# Substitutions in a minibinder against an MmcQ/YjbR family protein

How do you cover exposed aromatic and aliphatic side chains when lysines and arginines sit right beside them? That is the problem posed by this largely loop-built site on an MmcQ/YjbR family DNA-binding protein from Acidobacteriaceae. The starting binder is a helical protein of 82 residues.

Target: MDAERARAFLLKMPHVVETLQWGNNLVFWVGDKAIGGKMFVLIDLDRGDKAIVSYAAGPERYGELLELDGLIPAPYMARIFWVAAGHWGAHKDSDWERELTAAYELTMRKLPPKVVRVLALPAAERKRVVAAARKAAKAKR

Starting binder: NEEEEEEEEEEELIDEFMEAVEEIFEALQKLEKEGKIDPNSPEFIKLRKEFSKYVKKFFKAKSPKESKKVIKKLRKLLKKLR

Backbone model:
Amino acid sequence: MDAERARAFLLKMPHVVETLQWGNNLVFWVGDKAIGGKMFVLIDLDRGDKAIVSYAAGPERYGELLELDGLIPAPYMARIFWVAAGHWGAHKDSDWERELTAAYELTMRKLPPKVVRVLALPAAERKRVVAAARKAAKAKR
Amino acid sequence: NEEEEEEEEEEELIDEFMEAVEEIFEALQKLEKEGKIDPNSPEFIKLRKEFSKYVKKFFKAKSPKESKKVIKKLRKLLKKLR
């Protein structure tokens, strides 16, 4: 696994949106950020010494995952039960796909009801709502 | 339950922090693009150091109260840039 393959995998899941934040950090959201979607994966393209990828583990799996070699509390997100890996070899490719999918599913279940309603709209209506939210967010900056 | 409420509060604090950080980063980029600040000037370097200081303080915070204080300082920094 690597950053490009993980990105490609993540973007295939429904309603996943990528942003670039804090310089070279790829951040993946379930639901667009502008409508209140939630982060579930962060890839540090500058490759910090401690963590290159972080993901939502959740309170039930957090401790179990930290027992694995190559997994640590996420540097900034441990407060909300994220774990991180310092290298892609911490998991096999199929284990990465399973872990990233679990992070997606956990995050989908936590979405606010108003976000869920937007995601349930027909595609054309959803795109208009998201575009309007992005425009409104840009105007406030 | 209490654990879910605490988790939701921490997530809200992280969301507020990240929004403030992103807005500051964008404000600095805008100033650079408009030629209002030189990226190599002592002024710009000082602003980035102040920003980095508050980011580090947020992740060292041990309570929601400390976290909120840091977010407030980040919001003050943002006002100086706008």

All structures and binding effects here are inferred by computation, not observed. Each design is compared with the reference, meaning the best binder up to that point, and substitutions always refer to the binder.

## p.Glu11Lys

The predicted affinity of p.Glu11Lys comes out behind the reference. Glu11, on helix 1, rests against target Ile80 and forms a salt bridge with target Lys110. Charge reversal could spoil that pairing, but the variant has no reliable docking position, so the cause is uncertain.

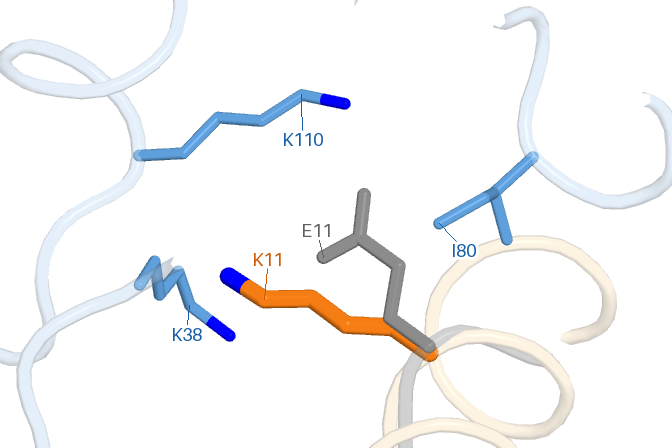
p.Glu11Lys, overlaid on the earlier pose, with the old side chain gray, the new one orange and target Lys38, Ile80 and Lys110 blue. In every panel, a dashed line is a polar contact in that particular model; the text follows the consensus of the predictions, so the two can differ.

## p.Asp15Leu

With p.Asp15Leu, the model gives a tighter binder. Asp15, on helix 1, only grazes target Lys38 and Met39, whereas leucine nestles against target Trp22, Trp29 and Met39. Covering this greasy patch probably outweighs the salt bridges lost elsewhere, to target Lys110 and Lys33. This becomes the reference.

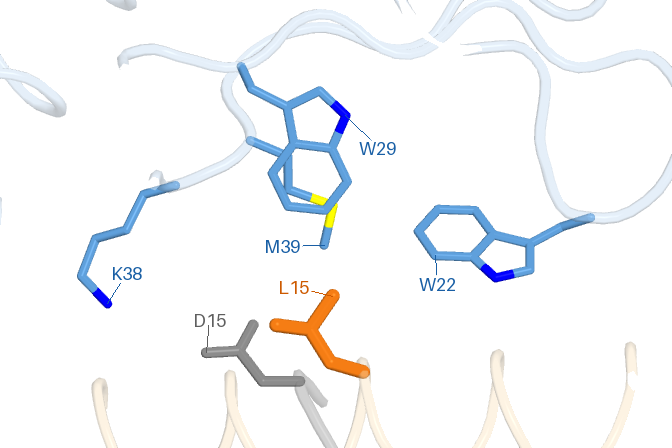
p.Asp15Leu with target Trp22, Trp29, Lys38 and Met39.

## p.Glu26Tyr

Introducing p.Glu26Tyr has essentially no predicted effect on binding. The salt bridge from helix 1 to target Arg141 disappears and tyrosine finds no lasting partner, so that bridge seems dispensable. Glu26 stays.

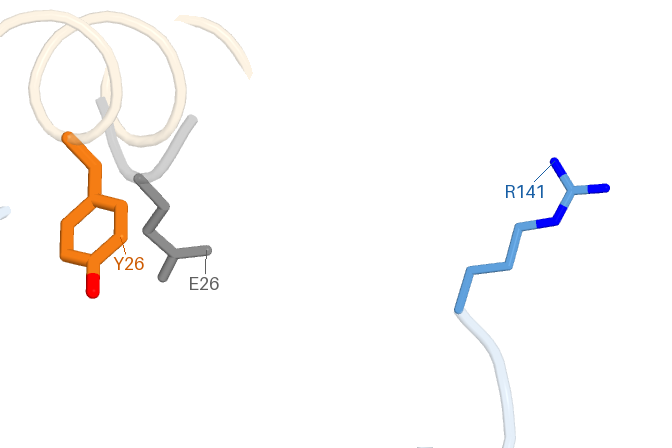
p.Glu26Tyr with target Arg141.

## p.Glu22Leu + p.Phe59Tyr

Together, p.Glu22Leu + p.Phe59Tyr appear binding-neutral in the model. Leu22 gives up the bridge to target Arg141 but touches target Tyr76 as well as Trp22, while Tyr59, on helix 2, loses most of phenylalanine's contact with Tyr76. The binder also shifts, gaining helix 1 packing and losing its Ser67 hydrogen bond to target Arg79. These changes may cancel, and neither substitution is kept.

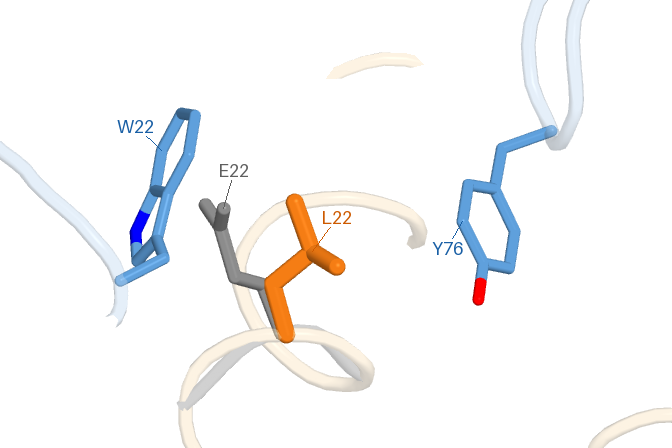
p.Glu22Leu with target Trp22 and Tyr76, the old binder overlaid on the new pose.

## p.Glu7Gly

The p.Glu7Gly variant falls behind the reference in computed affinity. Glu7 lies against target Ile80 and pairs with target Lys110. Glycine loses the bridge and nearly all the packing, and may also destabilize helix 1.

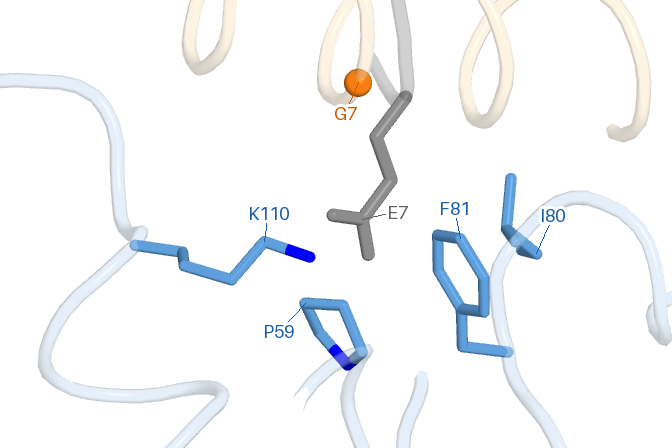
p.Glu7Gly with target Ile80, Phe81 and Lys110.

## p.Glu22Arg + p.Ser67Trp

The p.Glu22Arg + p.Ser67Trp design is predicted to be a far looser binder. It replaces the acid paired with target Arg141 with a cation, and the small helix 3 hydroxyl bonded to target Arg79 with a bulky ring. Repulsion or crowding could be responsible, but no dependable complex emerges to tell them apart.

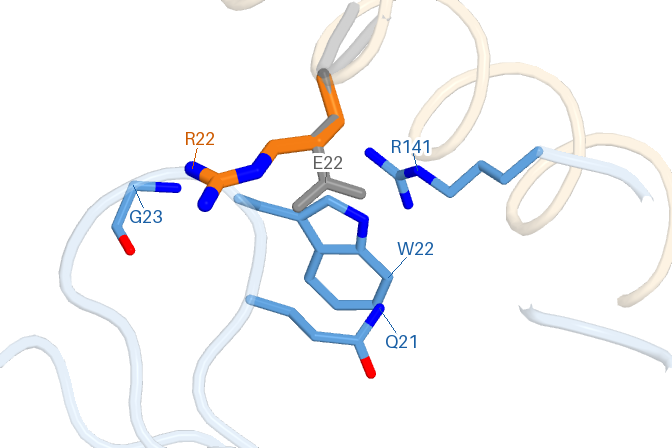
p.Glu22Arg, overlaid on the earlier pose, with target Trp22, Gly23 and Arg141.

## p.Glu11Arg

In this binder, p.Glu11Arg leaves predicted binding about unchanged. Glu11 now pairs with target Lys38. Arginine brings a like charge close to that lysine, yet lies against both it and target Ile80, while binder Glu8 picks up the bridge, perhaps compensating. A cation is therefore not always harmful here, though the earlier lysine was tested before Leu15 arrived. Glu11 stays.

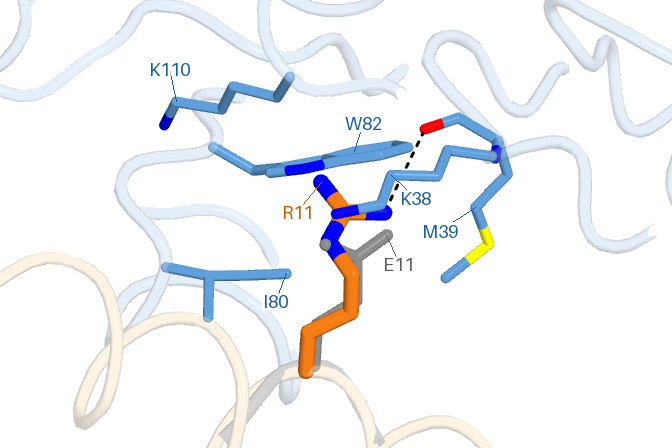
p.Glu11Arg with target Lys38, Ile80 and Lys110.

## p.Glu11Asp + p.Ser63Ala

As a pair, p.Glu11Asp + p.Ser63Ala appear to disfavor binding in the model. The shorter acid still touches target Ile80 but switches from target Lys38 to Lys110. Loop residue 63 makes no persistent target contact before or after. The contacts do not clearly explain the loss.

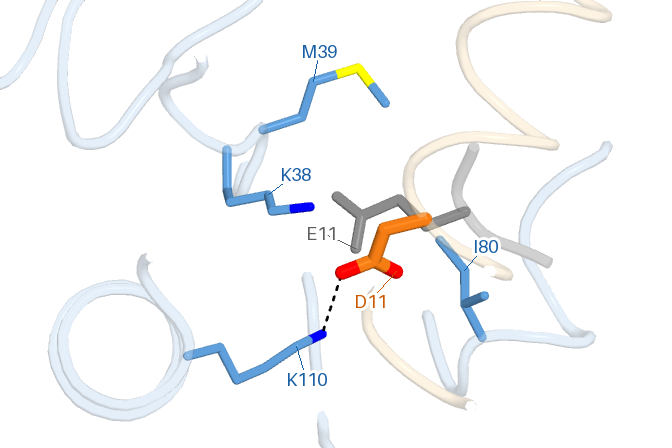
p.Glu11Asp with target Lys38, Ile80 and Lys110.

## p.Met18Phe

The predicted affinity of p.Met18Phe comes out far ahead. Met18, midway along helix 1, contacts target Trp22 and Met77. Phenylalanine keeps both and adds target Tyr76, although binder Phe58 loses contact with target Arg79. A broad, rigid ring plausibly fills this aromatic-lined space better than a flexible thioether. This is the new reference.

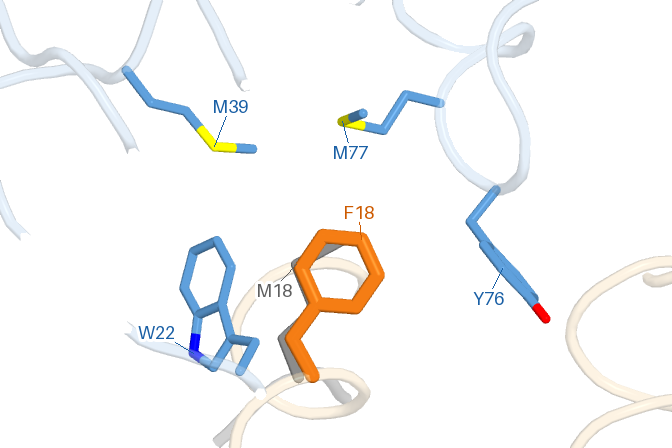
p.Met18Phe with target Trp22, Met39, Tyr76 and Met77.

## p.Leu15Phe + p.Phe58Trp

With p.Leu15Phe + p.Phe58Trp, the model gives a much looser binder. Leu15 sits against target Trp22 and Met39, and Phe58, on helix 2, against target Tyr76. Either enlargement might overfill its space, but the variant cannot be placed reliably, so that is conjecture.

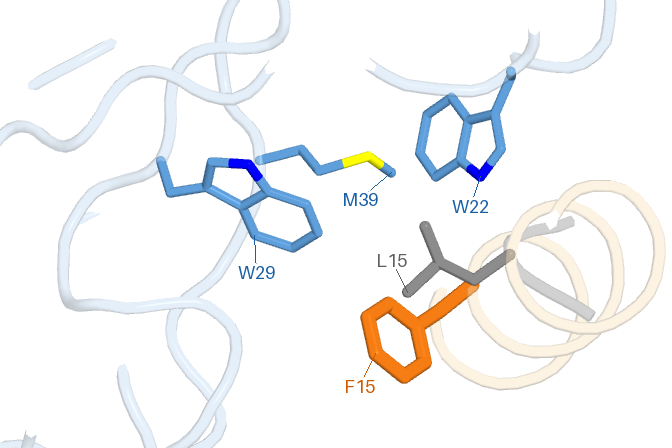
p.Leu15Phe, with target Trp22, Trp29 and Met39.

## p.Glu7Leu + p.Glu10Asn

Introducing p.Glu7Leu + p.Glu10Asn makes little difference to predicted binding. Leu7 preserves the packing on target Ile80 and Phe81, and Glu11 takes over the bridge to target Lys110. Asn10 loses its predecessor's bridge to target Arg79 and only brushes it. Set beside the glycine result, this suggests that position 7 needs some bulk more than it needs charge. The reference stands.

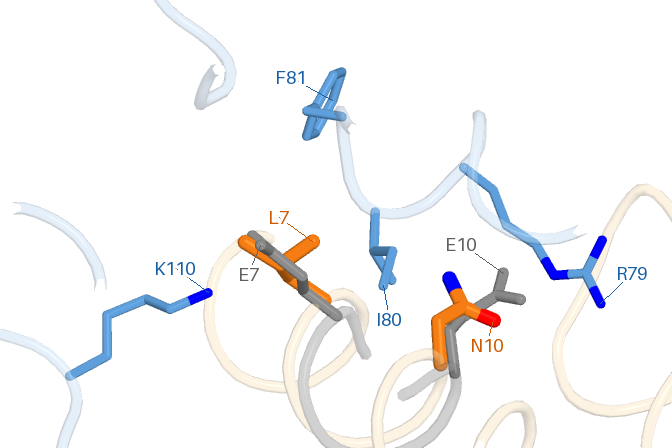
p.Glu7Leu + p.Glu10Asn with target Arg79, Ile80, Phe81 and Lys110.

## p.Glu22Asp

On its own, p.Glu22Asp appears binding-neutral in the model. Aspartate still touches target Trp22 but loses glutamate's hydrogen bond to that residue's backbone, which seems to contribute little. Glu22 stays.

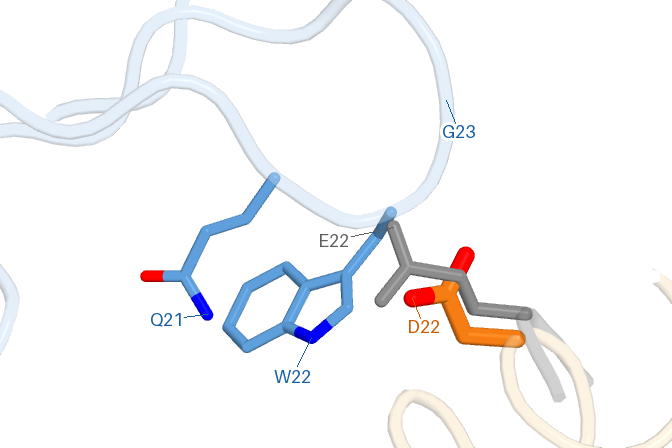
p.Glu22Asp with target Gln21, Trp22 and Gly23.

## p.Glu10Asn + p.Glu19Asp

The p.Glu10Asn + p.Glu19Asp variant comes out ahead in computed affinity. On helix 1, Asn10 still leans on target Arg79 and Asp19 keeps the hydrogen bond to target Trp22, but the salt bridges to target Arg79 and Lys33 both go. These contacts do not account for the gain, and neither substitution is tested alone. Both enter the reference.

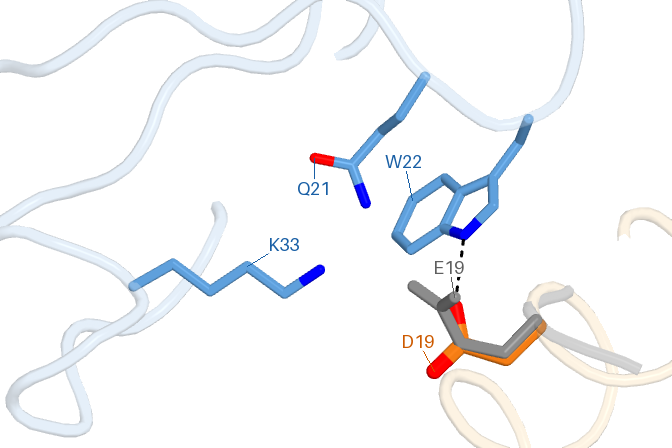
p.Glu19Asp with target Gln21, Trp22 and Lys33.

## p.Lys62Gln

The p.Lys62Gln design is predicted to bind about as tightly as the reference. This loop position only skims target Arg79 with either side chain, so removing the like charge probably relieves little. Lys62 stays.

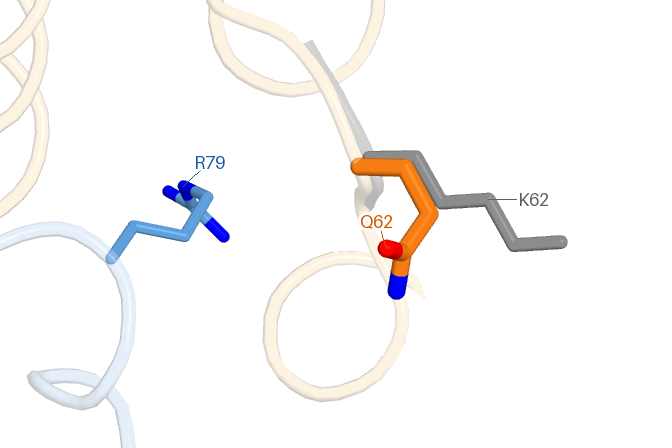
p.Lys62Gln with target Arg79.

## p.Leu15Asp + p.Glu26Asp

Introducing p.Leu15Asp + p.Glu26Asp severely impairs predicted binding. Asp26 gains a bridge to target Arg141, but Asp15 abandons leucine's packing on target Trp22 and Met39. Binder Phe18 also loses target Tyr76, and Asp19 its hydrogen bond. Since the reverse change at position 15 helped by itself, losing leucine is the likely main cause.

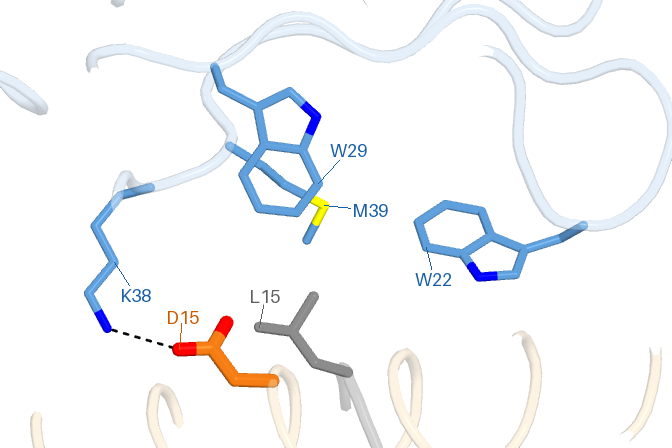
p.Leu15Asp with target Trp22, Trp29, Lys38 and Met39.

## p.Val55Lys + p.Phe59Asn

Together, p.Val55Lys + p.Phe59Asn appear to favor binding in the model. On helix 2, Lys55 largely gives up valine's contact with target Tyr76. Asn59 loses phenylalanine's contact with target Pro75, but stays against Tyr76 and hydrogen-bonds to its backbone. Satisfying an exposed loop backbone may be the benefit, though the substitutions are not separated. Both join the reference.

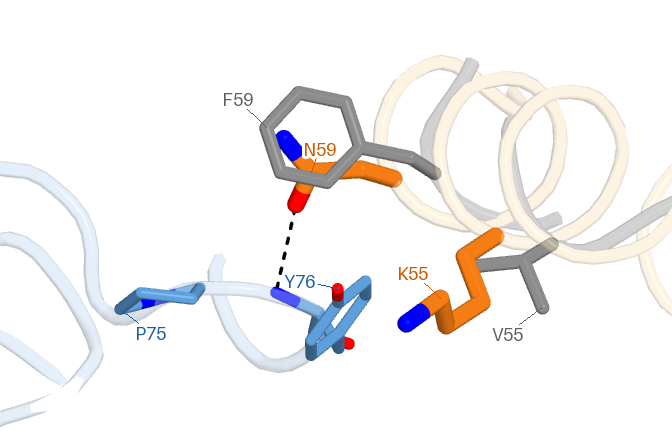
p.Val55Lys + p.Phe59Asn with target Pro75 and Tyr76.

## p.Pro64Ile

The predicted affinity of p.Pro64Ile comes out about even. Pro64, at the start of helix 3, has only a glancing contact with target Arg79, and isoleucine has no stable one. The position seems peripheral, and proline stays.

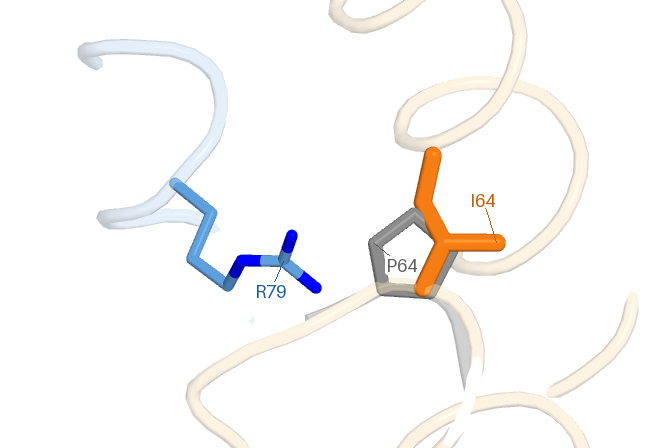
p.Pro64Ile with target Arg79.

## p.Asn10Gln + p.Ser67Asp

With p.Asn10Gln + p.Ser67Asp, the model gives a looser binder. Asn10 and Ser67 both hydrogen-bond to target Arg79 in the reference. Gln10 scarcely reaches it, while Asp67 forms a salt bridge. Fit around this arginine may matter more than charge, but either substitution could be responsible.

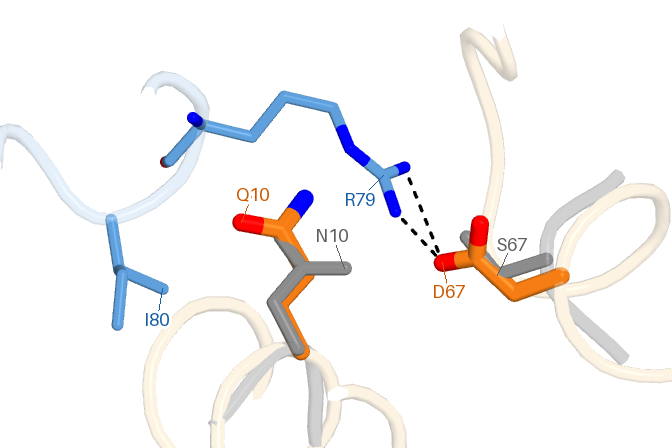
p.Asn10Gln + p.Ser67Asp with target Arg79 and Ile80.

## p.Glu22Val

Introducing p.Glu22Val has no appreciable effect on predicted binding. Valine still rests on target Trp22 but cannot make glutamate's hydrogen bonds to the Trp22 and Gly23 backbone, while contacts around target Arg79 rearrange. Those bonds again look optional, and Glu22 stays.

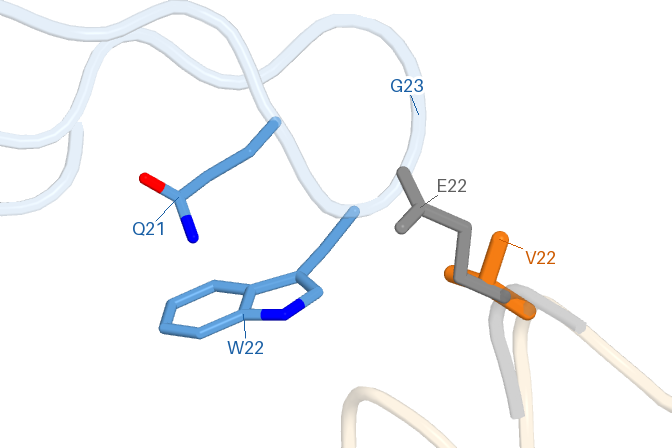
p.Glu22Val with target Gln21, Trp22 and Gly23.

## The resulting binder

The best design carries p.Glu10Asn + p.Asp15Leu + p.Met18Phe + p.Glu19Asp + p.Val55Lys + p.Phe59Asn. It is predicted to bind far better than the starting design, with a confidently modelled interface.

Final binder: NEEEEEEEENEELILEFFDAVEEIFEALQKLEKEGKIDPNSPEFIKLRKEFSKYKKKFNKAKSPKESKKVIKKLRKLLKKLR

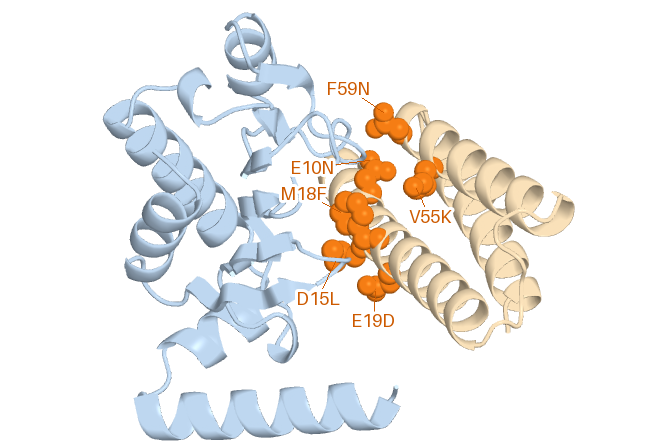
The final complex, with the target pale blue, the binder pale orange and substituted side chains as orange spheres.

## What this target wants

The predictions favor a hydrophobic center on binder helix 1: leucine at 15 against target Trp22 and Met39, and phenylalanine at 18 against target Trp22, Tyr76 and Met77. Binder Ile14 covers target Met77 and Ile80, while Phe17 and Phe58 meet target Tyr76.

Around that center, they favor compact polar residues, though the evidence comes from paired substitutions: binder Asn10 and Ser67 at target Arg79, Asp19 at target Trp22, and Asn59, accompanied by Lys55, at the backbone of target Tyr76. Binder Glu7 and Glu11 suit target Lys110 and Lys38, but individual salt bridges often seem expendable. Binder positions 22, 26, 62 and 64 tolerate some variation.

In the binder, the predictions argue against aspartate at 15, glycine at 7 and, at least in the starting background, lysine at 11. They also strongly disfavor Phe15 with Trp58 and Arg22 with Trp67, so extra bulk is no general route to a better fit.